Design review of a minibinder against a DUF4920 domain-containing protein

The target is a DUF4920 domain-containing protein from an Acidobacteriota bacterium.

Target sequence: MIRPASQRVLLSLCALLALVPAARAAEETFGAGVTLTEPTPIARLLAEPDAWVGKRVRVEGKVADVCQMKGCWMEVAESAEARIRVKVEDGVIVFPKDATGRQAVAEGVVESISMSREQYVGWMSHLAEEQGKTFDAAQVGDGPFRLLQLRGEGARLE

Starting binder sequence: GEEIRKEMMKYFKGDEEYEFYSKLYKKYAKKMKGDISPEQMYLMMRLFNSPEDFEEFMEKYLAKQ

Modelled complex:
């Protein structure tokens, strides 16, 4: 076979490339990882917060926002309305600050924080400042002001 | 007291962490106009990136009251 080395090298290179698994996206595991097999819809958590507070859940969605200070929280969204913040212990888990848009699975315990209007406005203003965003207090209604988040124990980003 | 500590220990890894947050609670709870339980203040503190971030917020918040 004339040019057999180049044909064999080409076929060998094609075979080597065919044997290399396709890397579609880097998967990153955080904390204890994800141990629950069944997700709970974020919309259900938000609709029935008292039923879920204190329970360990798994949520899935896209990363909608990440803490720009130390990476100690991310927001996971199923939709514009079904979003929940996954807060982790400072220095224990660090989410990539550029993770927005990646698929996420997160596991943790549901927490509920009740606030006065003044506390809520103050906290939202503080959060916006940290994220380089603006916050319009005129858009805040009359309450009640109840924030739901996960005390995150593990996550997987894809 | 002891009843409060028992209820709060579910949030902490040990006595040192509890004592740290208990001091933050005592520092700020009496300066706020409404009653806030130790549990409610601890849960509010968990919204912040760190205890230092929470202290910075509280100093600004109280200065505006």
């Amino acid at each position: 076979m004339i040019r057999p080395a180049s044909q064999r090298v080409l076929l060998s290179l094609c075979a080597l490339l065919a044997l290399v698994p396709a890397a579609r996206a880097a998967e990153e595991t955080f904390g204890a990882g994800v141990t629950l097999t069944e997700p709970t819809p974020i919309a259900r958590l938000l609709a029935e917060p008292d039923a879920w507070v204190g329970k360990r859940v798994r949520v899935e969605g896209k990363v909608a926002d990440v803490c720009q200070m130390k990476g100690c929280w991310m927001e996971v969204a199923e939709s514009a309305e079904a979003r929940i913040r996954v807060k982790v212990e400072d220095g224990v888990i660090v989410f990539p600050k550029d993770a927005t848009g990646r698929q996420a699975v997160a596991e943790g315990v549901v927490e509920s924080i009740s606030m006065s209007r003044e506390q809520y406005v103050g906290w939202m203003s503080h959060l916006a400042e940290e994220q380089g965003k603006t916050f319009d207090a005129a858009q805040v209604g009359d309450g009640p002001f109840r924030l739901l988040q996960l005390r995150g124990e593990g996550a997987r980003l894809e | 007291g002891e009843e409060i500590r028992k209820e709060m220990m579910k949030y902490f890894k040990g006595d040192e962490e509890y004592e740290f947050y208990s001091k933050l609670y005592k520092k700020y709870a009496k300066k706020m106009k409404g009653d806030i339980s130790p549990e409610q203040m601890y849960l509010m503190m968990r919204l912040f990136n760190s205890p230092e971030d929470f202290e910075e917020f509280m100093e600004k918040y109280l200065a505006k009251q």

All structures here are computed rather than measured, and every verdict on binding is a prediction drawn from a modeled interface.

The first mutant combines binder substitutions Leu47→Lys and Tyr61→Phe. Leu47 packs against target Ile113, Met115, Trp123 and Leu147, its backbone hydrogen-bonding to target Arg85, while Tyr61 rests on target Gln119. Predicted binding is greatly reduced. No reliable pose emerges, plausibly because lysine brings a charge into a hydrophobic patch, though the substitutions are not separated.

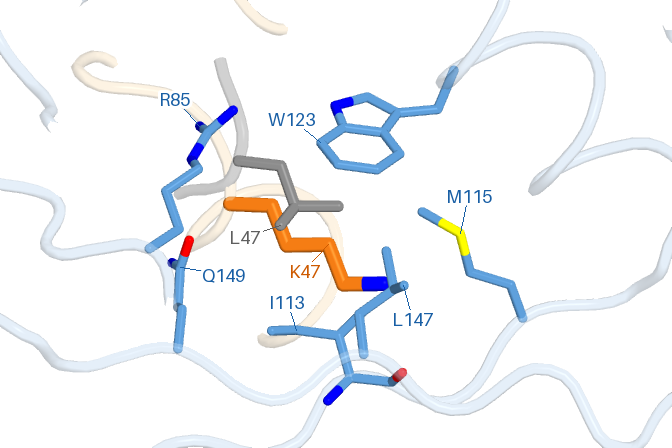
Leu47→Lys overlaid on the parent pose near target Ile113, Met115 and Trp123, with the old side chain gray, the new one orange and target residues blue. Throughout, dashed lines are the polar contacts of just the one model drawn; a bond that most other predictions lack is treated as absent in the text.

Next come Arg46→Glu and Phe48→Tyr. Arg46 forms a salt bridge with target Glu111 and lies against target Arg151. Phe48 packs against target Trp123 and His126, with a backbone hydrogen bond to target Lys87. This mutant is expected to be a much weaker binder, and its placement is uncertain. Glutamate would turn the salt bridge into a repulsion, and the tyrosine hydroxyl may also fit poorly.

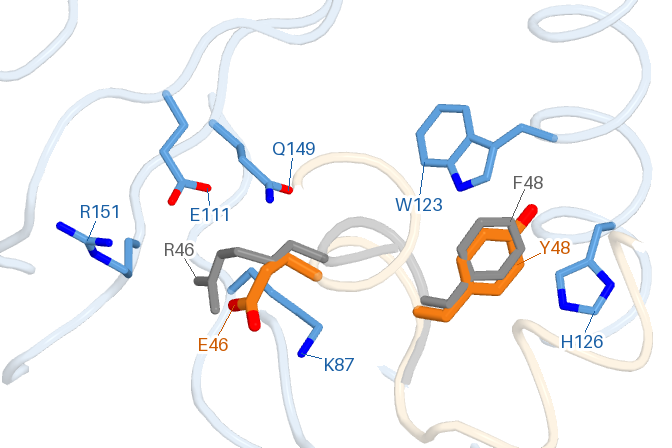
Arg46→Glu and Phe48→Tyr overlaid on the parent pose, with target Glu111, Trp123, His126 and Arg151.

Leu47→Arg changes the leucine in the hydrophobic patch, and Asp53→Ser replaces a hydrogen-bond partner of target His126 that sits near target Glu130. Predicted binding falls sharply, leaving no dependable pose. As with lysine, a positive charge among nonpolar side chains is the likely problem.

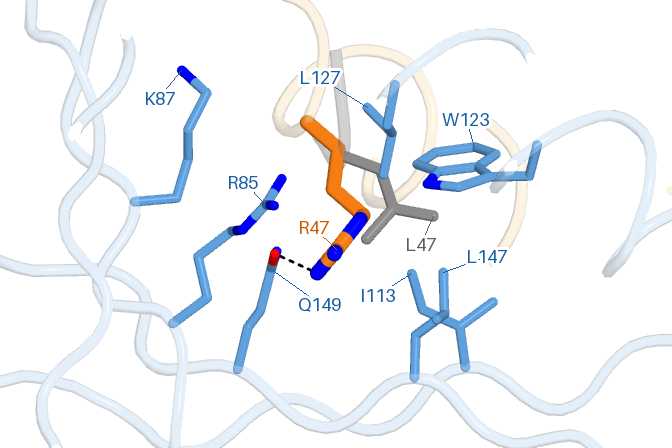
Leu47→Arg beside target Arg85, Ile113, Trp123 and Leu147.

Lys33→Gly alters a loop residue with no steady target contact, while Tyr61→Glu removes the ring lying on target Gln119. Predicted binding is improved, and this becomes the parent sequence. Neither new residue holds a contact, but binder Tyr42 now hydrogen-bonds to target Arg151, and binder Arg46 to the backbone of target Lys87. The benefit may be indirect and cannot be assigned to either substitution.

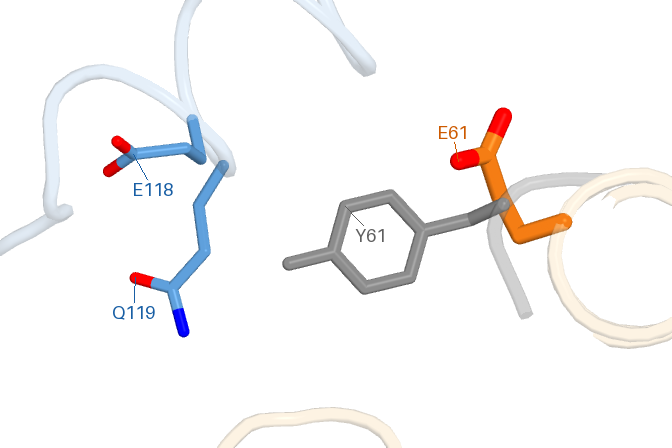
Tyr61→Glu near target Glu118 and Gln119.

Met41→Phe changes a helical residue that makes no lasting contact with the target. Predicted binding is essentially unchanged, so the parent sequence stays. Phenylalanine makes none either. Binder Gln40 gains hydrogen bonds to the backbone of target Ser112 and Ser114 while Tyr42 loses its bond, and such shifts may cancel out.

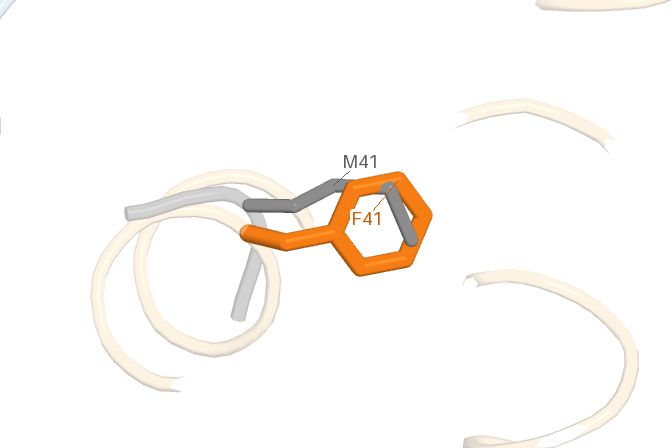
Met41→Phe, with no target residue close enough to draw.

Another mutant carries Leu43→Ile, Leu47→Arg, Asp53→Ser and Lys60→Gly. In the parent sequence, Leu43 lies against target Glu111, Leu47 fills the hydrophobic patch, Asp53 bonds to target His126, and Lys60 pairs with target Glu129. A far weaker binder is expected. The model finds no convincing pose, as happened earlier with Arg47 and Ser53, so the other two substitutions cannot be judged.

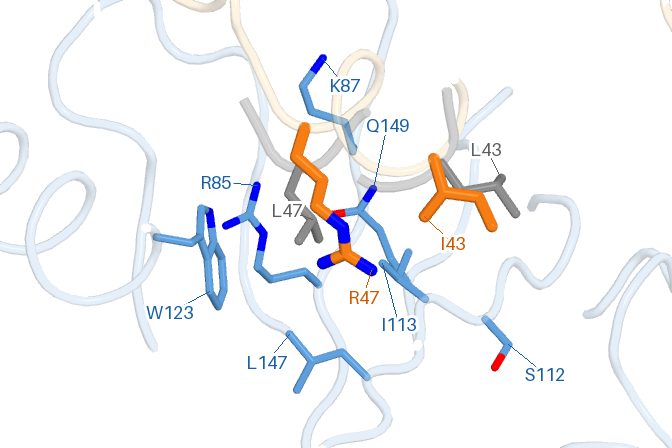
Leu47→Arg and Leu43→Ile overlaid on the parent pose, near target Ile113, Trp123 and Leu147.

Leu43→Thr, made alone, changes the side chain lying against target Glu111. Predicted binding is much reduced. Threonine packs against target Ile113 instead, and the hydrogen bonds from binder Tyr42 to target Arg151 and from binder Arg46 to target Lys87 disappear. A short, polar, beta-branched residue probably fills this space less well and unsettles its neighbors.

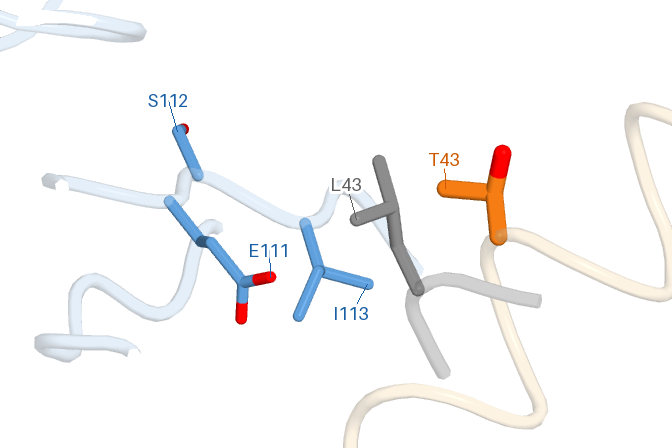
Leu43→Thr beside target Glu111, Ser112 and Ile113.

Arg46→Gln, Leu47→Ile, Phe57→Lys and Lys60→Ala are made together. Arg46 and Lys60 form salt bridges with target Glu111 and Glu129, Leu47 occupies the hydrophobic patch, and Phe57 covers target Gly122 and His126. The result is expected to be a much weaker binder, with no trustworthy pose. Removing two charge pairs and an aromatic contact could explain this, whatever isoleucine does.

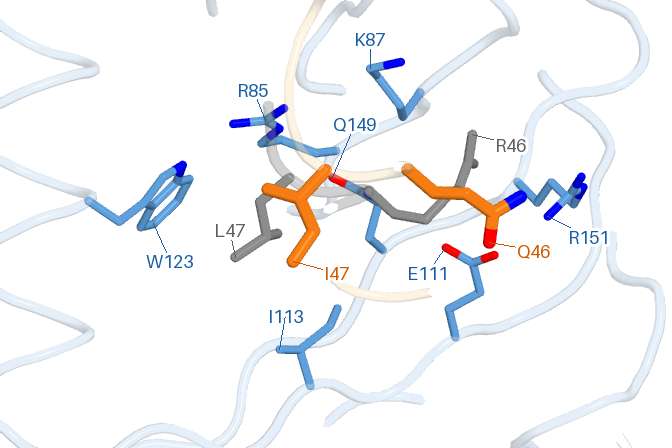
Arg46→Gln and Leu47→Ile overlaid on the parent pose, with target Glu111, Ile113, Trp123 and Arg151.

Ile36→Asp replaces a loop residue that only grazes target Gln119. This mutant is expected to be a stronger binder and becomes the parent sequence. Aspartate has no steady target contact, but binder Met32 now packs against target Glu118 and Gln119 and forms a backbone hydrogen bond to target Ser116. Some contacts of binder Tyr42, Leu43 and Met44 are lost. A polar residue may suit this loop better and let Met32 settle onto the target.

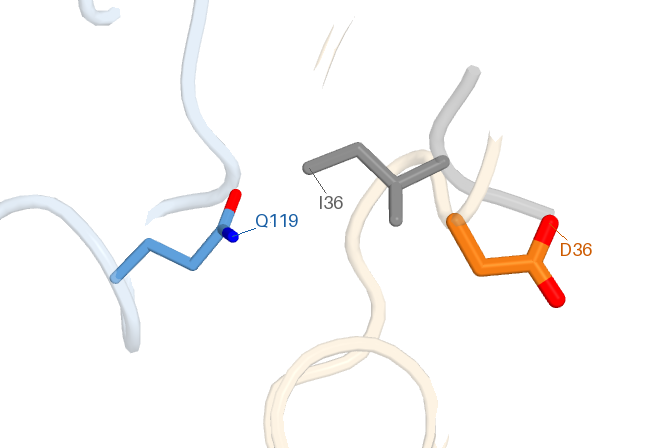
Ile36→Asp near target Gln119.

Lys26→Glu, Gln40→Ser, Met44→Gln and Ala63→Lys follow. Gln40 hydrogen-bonds to the backbone of target Ser114 and Met44 packs against target Met115, while the other two have no steady contact. Predicted binding drops steeply. The pose shifts, Ser40 loses the bond, and Gln44 merely brushes target Gln119. These losses may contribute, but so may the altered charges elsewhere.

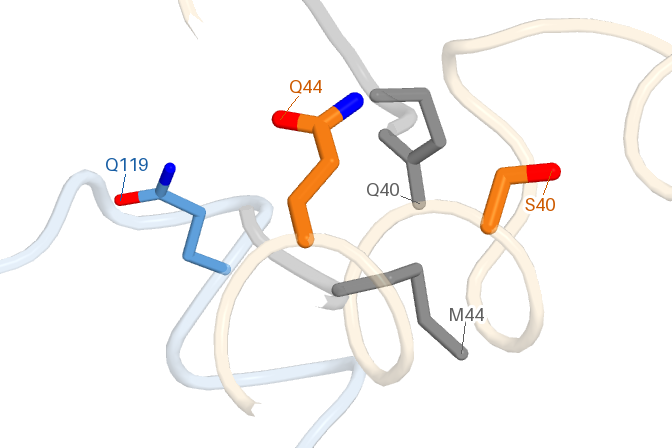
Met44→Gln and Gln40→Ser near target Gln119, with the parent binder overlaid on the mutant's pose.

Met44→Phe is paired with Asn49→Asp, changing the contact with target Met115 and a loop residue lying against target Cys72 and Asp90. Predicted binding is greatly reduced. Phe44 reaches target Ile113, Met115 and Gln119, but Asp49 sits near target Glu130, and binder Met32 leaves target Glu118. Repulsion between the acids may outweigh the added packing.

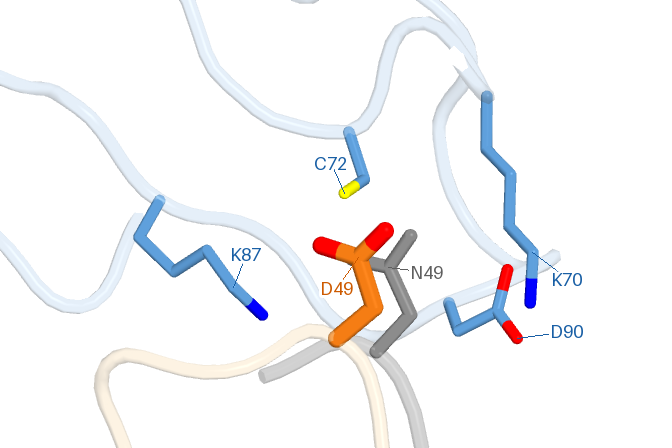
Asn49→Asp among target Lys70, Cys72, Lys87 and Asp90.

Leu47→Val shortens the side chain against target Trp123 and Leu147, and Glu61→Met replaces a residue that skims target Gly122. This mutant is expected to be a far weaker binder. Val47 keeps leucine's partners and adds target Ile113, while Met61 meets target Glu118. Binder Met32, however, loses its contacts with target Ser116, Glu118 and Gln119. Methionine may displace it, or valine may fill the patch less snugly.

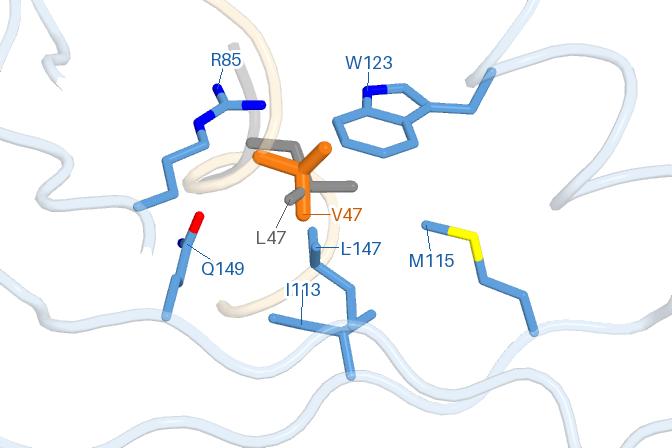
Leu47→Val beside target Ile113, Met115, Trp123 and Leu147.

Tyr11→Ala, Gln40→Tyr, Arg46→Glu and Asn49→His come as a set. Tyr11 lightly touches target Glu89, Gln40 bonds to target Ser114, Arg46 pairs with target Glu111, and Asn49 lies against target Cys72 and Asp90. Predicted binding is again much reduced, and no pose is well defined. The charge reversal facing Glu111 is a likely contributor, though it is not isolated.

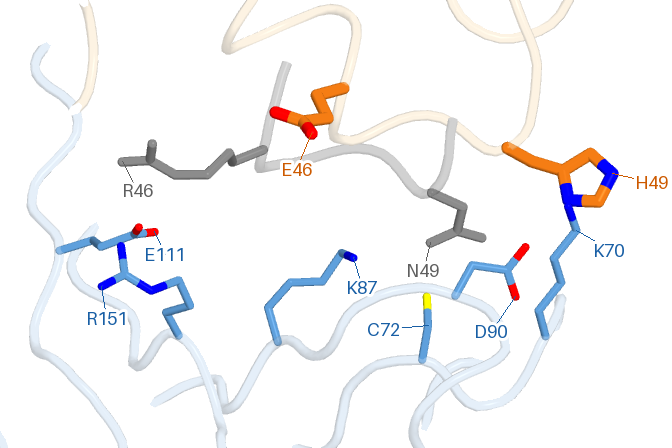
Arg46→Glu and Asn49→His overlaid on the parent pose, with target Cys72, Asp90, Glu111 and Arg151.

Gln40→Ser, Met44→Gln and Asn49→Asp, at the residues touching target Ser114, Met115 and the Cys72 and Asp90 pair respectively, are joined by Glu59→Leu, away from the interface. Predicted binding is about the same, and the parent sequence is kept. Ser40 has no steady partner, but Gln44 hydrogen-bonds to target Gln119 and Asp49 forms a salt bridge with target Lys87. These gains may offset the losses, so Ser40 and Gln44 are tolerable in some settings.

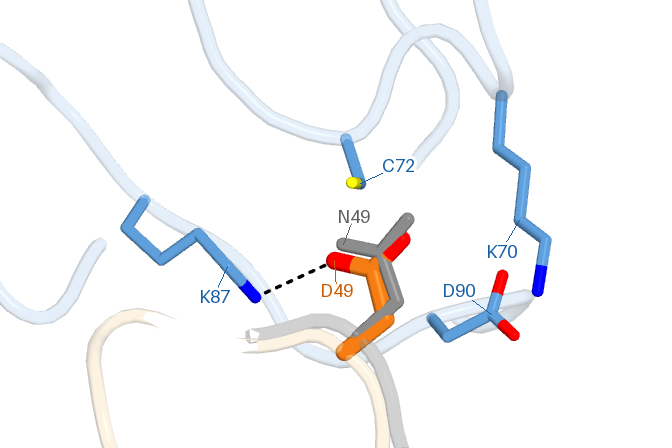
Asn49→Asp with target Lys70, Cys72, Lys87 and Asp90.

The same three interface positions take Gln40→Ser, Met44→Tyr and Asn49→Asp, along with Glu55→Lys at a residue with no steady contact. A weaker binder is expected. Ser40 just reaches target Ile113, and Tyr44 packs against target Ile113 and Met115. Asp49 bonds to target Trp73 but again lies near target Glu130, and binder Phe57 leaves target Trp123. The effect of aspartate may depend on which charge it faces.

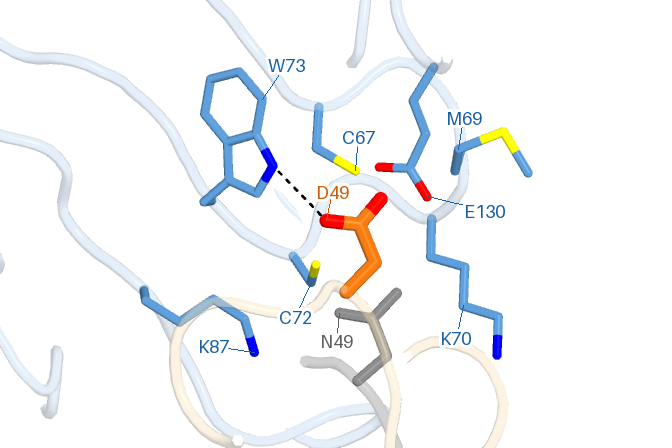
Asn49→Asp near target Cys72, Trp73, Lys87 and Glu130.

Met41→Phe, Pro51→Leu, Asp53→Thr and Glu55→Arg are combined. Of the old residues, only Asp53 touches the target, faintly, at Lys70. Predicted binding is improved, making this the parent sequence. Thr53 brushes target His126 and Glu130, the other three hold no contact, and binder Asn49 gains a hydrogen bond to target Glu130. Removing negative charge near that glutamate may help. Phe41 alone made no difference earlier, and the rest are not separated.

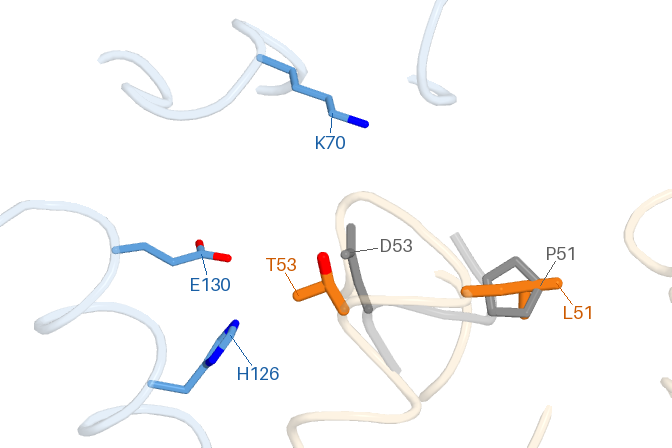
Asp53→Thr and Pro51→Leu near target Lys70, His126 and Glu130.

That mutant is the best overall and is expected to be a much stronger binder than the starting design, with a confidently modeled interface. It carries Lys33→Gly, Ile36→Asp, Met41→Phe, Pro51→Leu, Asp53→Thr, Glu55→Arg and Tyr61→Glu.

Final binder sequence: GEEIRKEMMKYFKGDEEYEFYSKLYKKYAKKMGGDDSPEQFYLMMRLFNSLETFREFMEKELAKQ

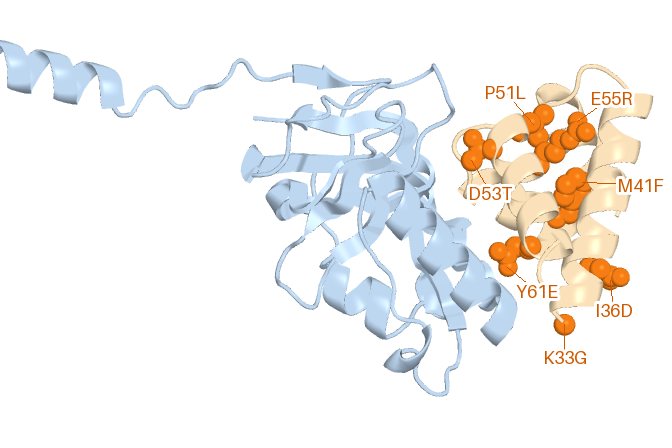
The final complex, with the target pale blue, the binder pale orange and side chains that differ from the start as orange spheres.

The predictions favor a hydrophobic core of binder Leu43, Leu47, Phe48 and Phe57 over target Ile113, Leu147, Trp123 and His126. Leucine at 43 is preferred to threonine, and every mutant that replaces Leu47 fares much worse, though always alongside other substitutions. Around this core, the favored design places positive charges at binder 46 and 60 for target Glu111 and Glu129, a neutral hydrogen-bonding residue at 49 for target Glu130, and Tyr11 against target Glu89. Binder Gln40 and Met44 appear more negotiable.

The predictions also favor aspartate over isoleucine at binder 36, with Met32 resting on target Glu118 and Gln119. All the retained substitutions lie at the rim or away from the interface, making those the more promising places to explore. They argue against charge at binder 47, against shortening Leu43, and against acids facing target Glu111 or Glu130.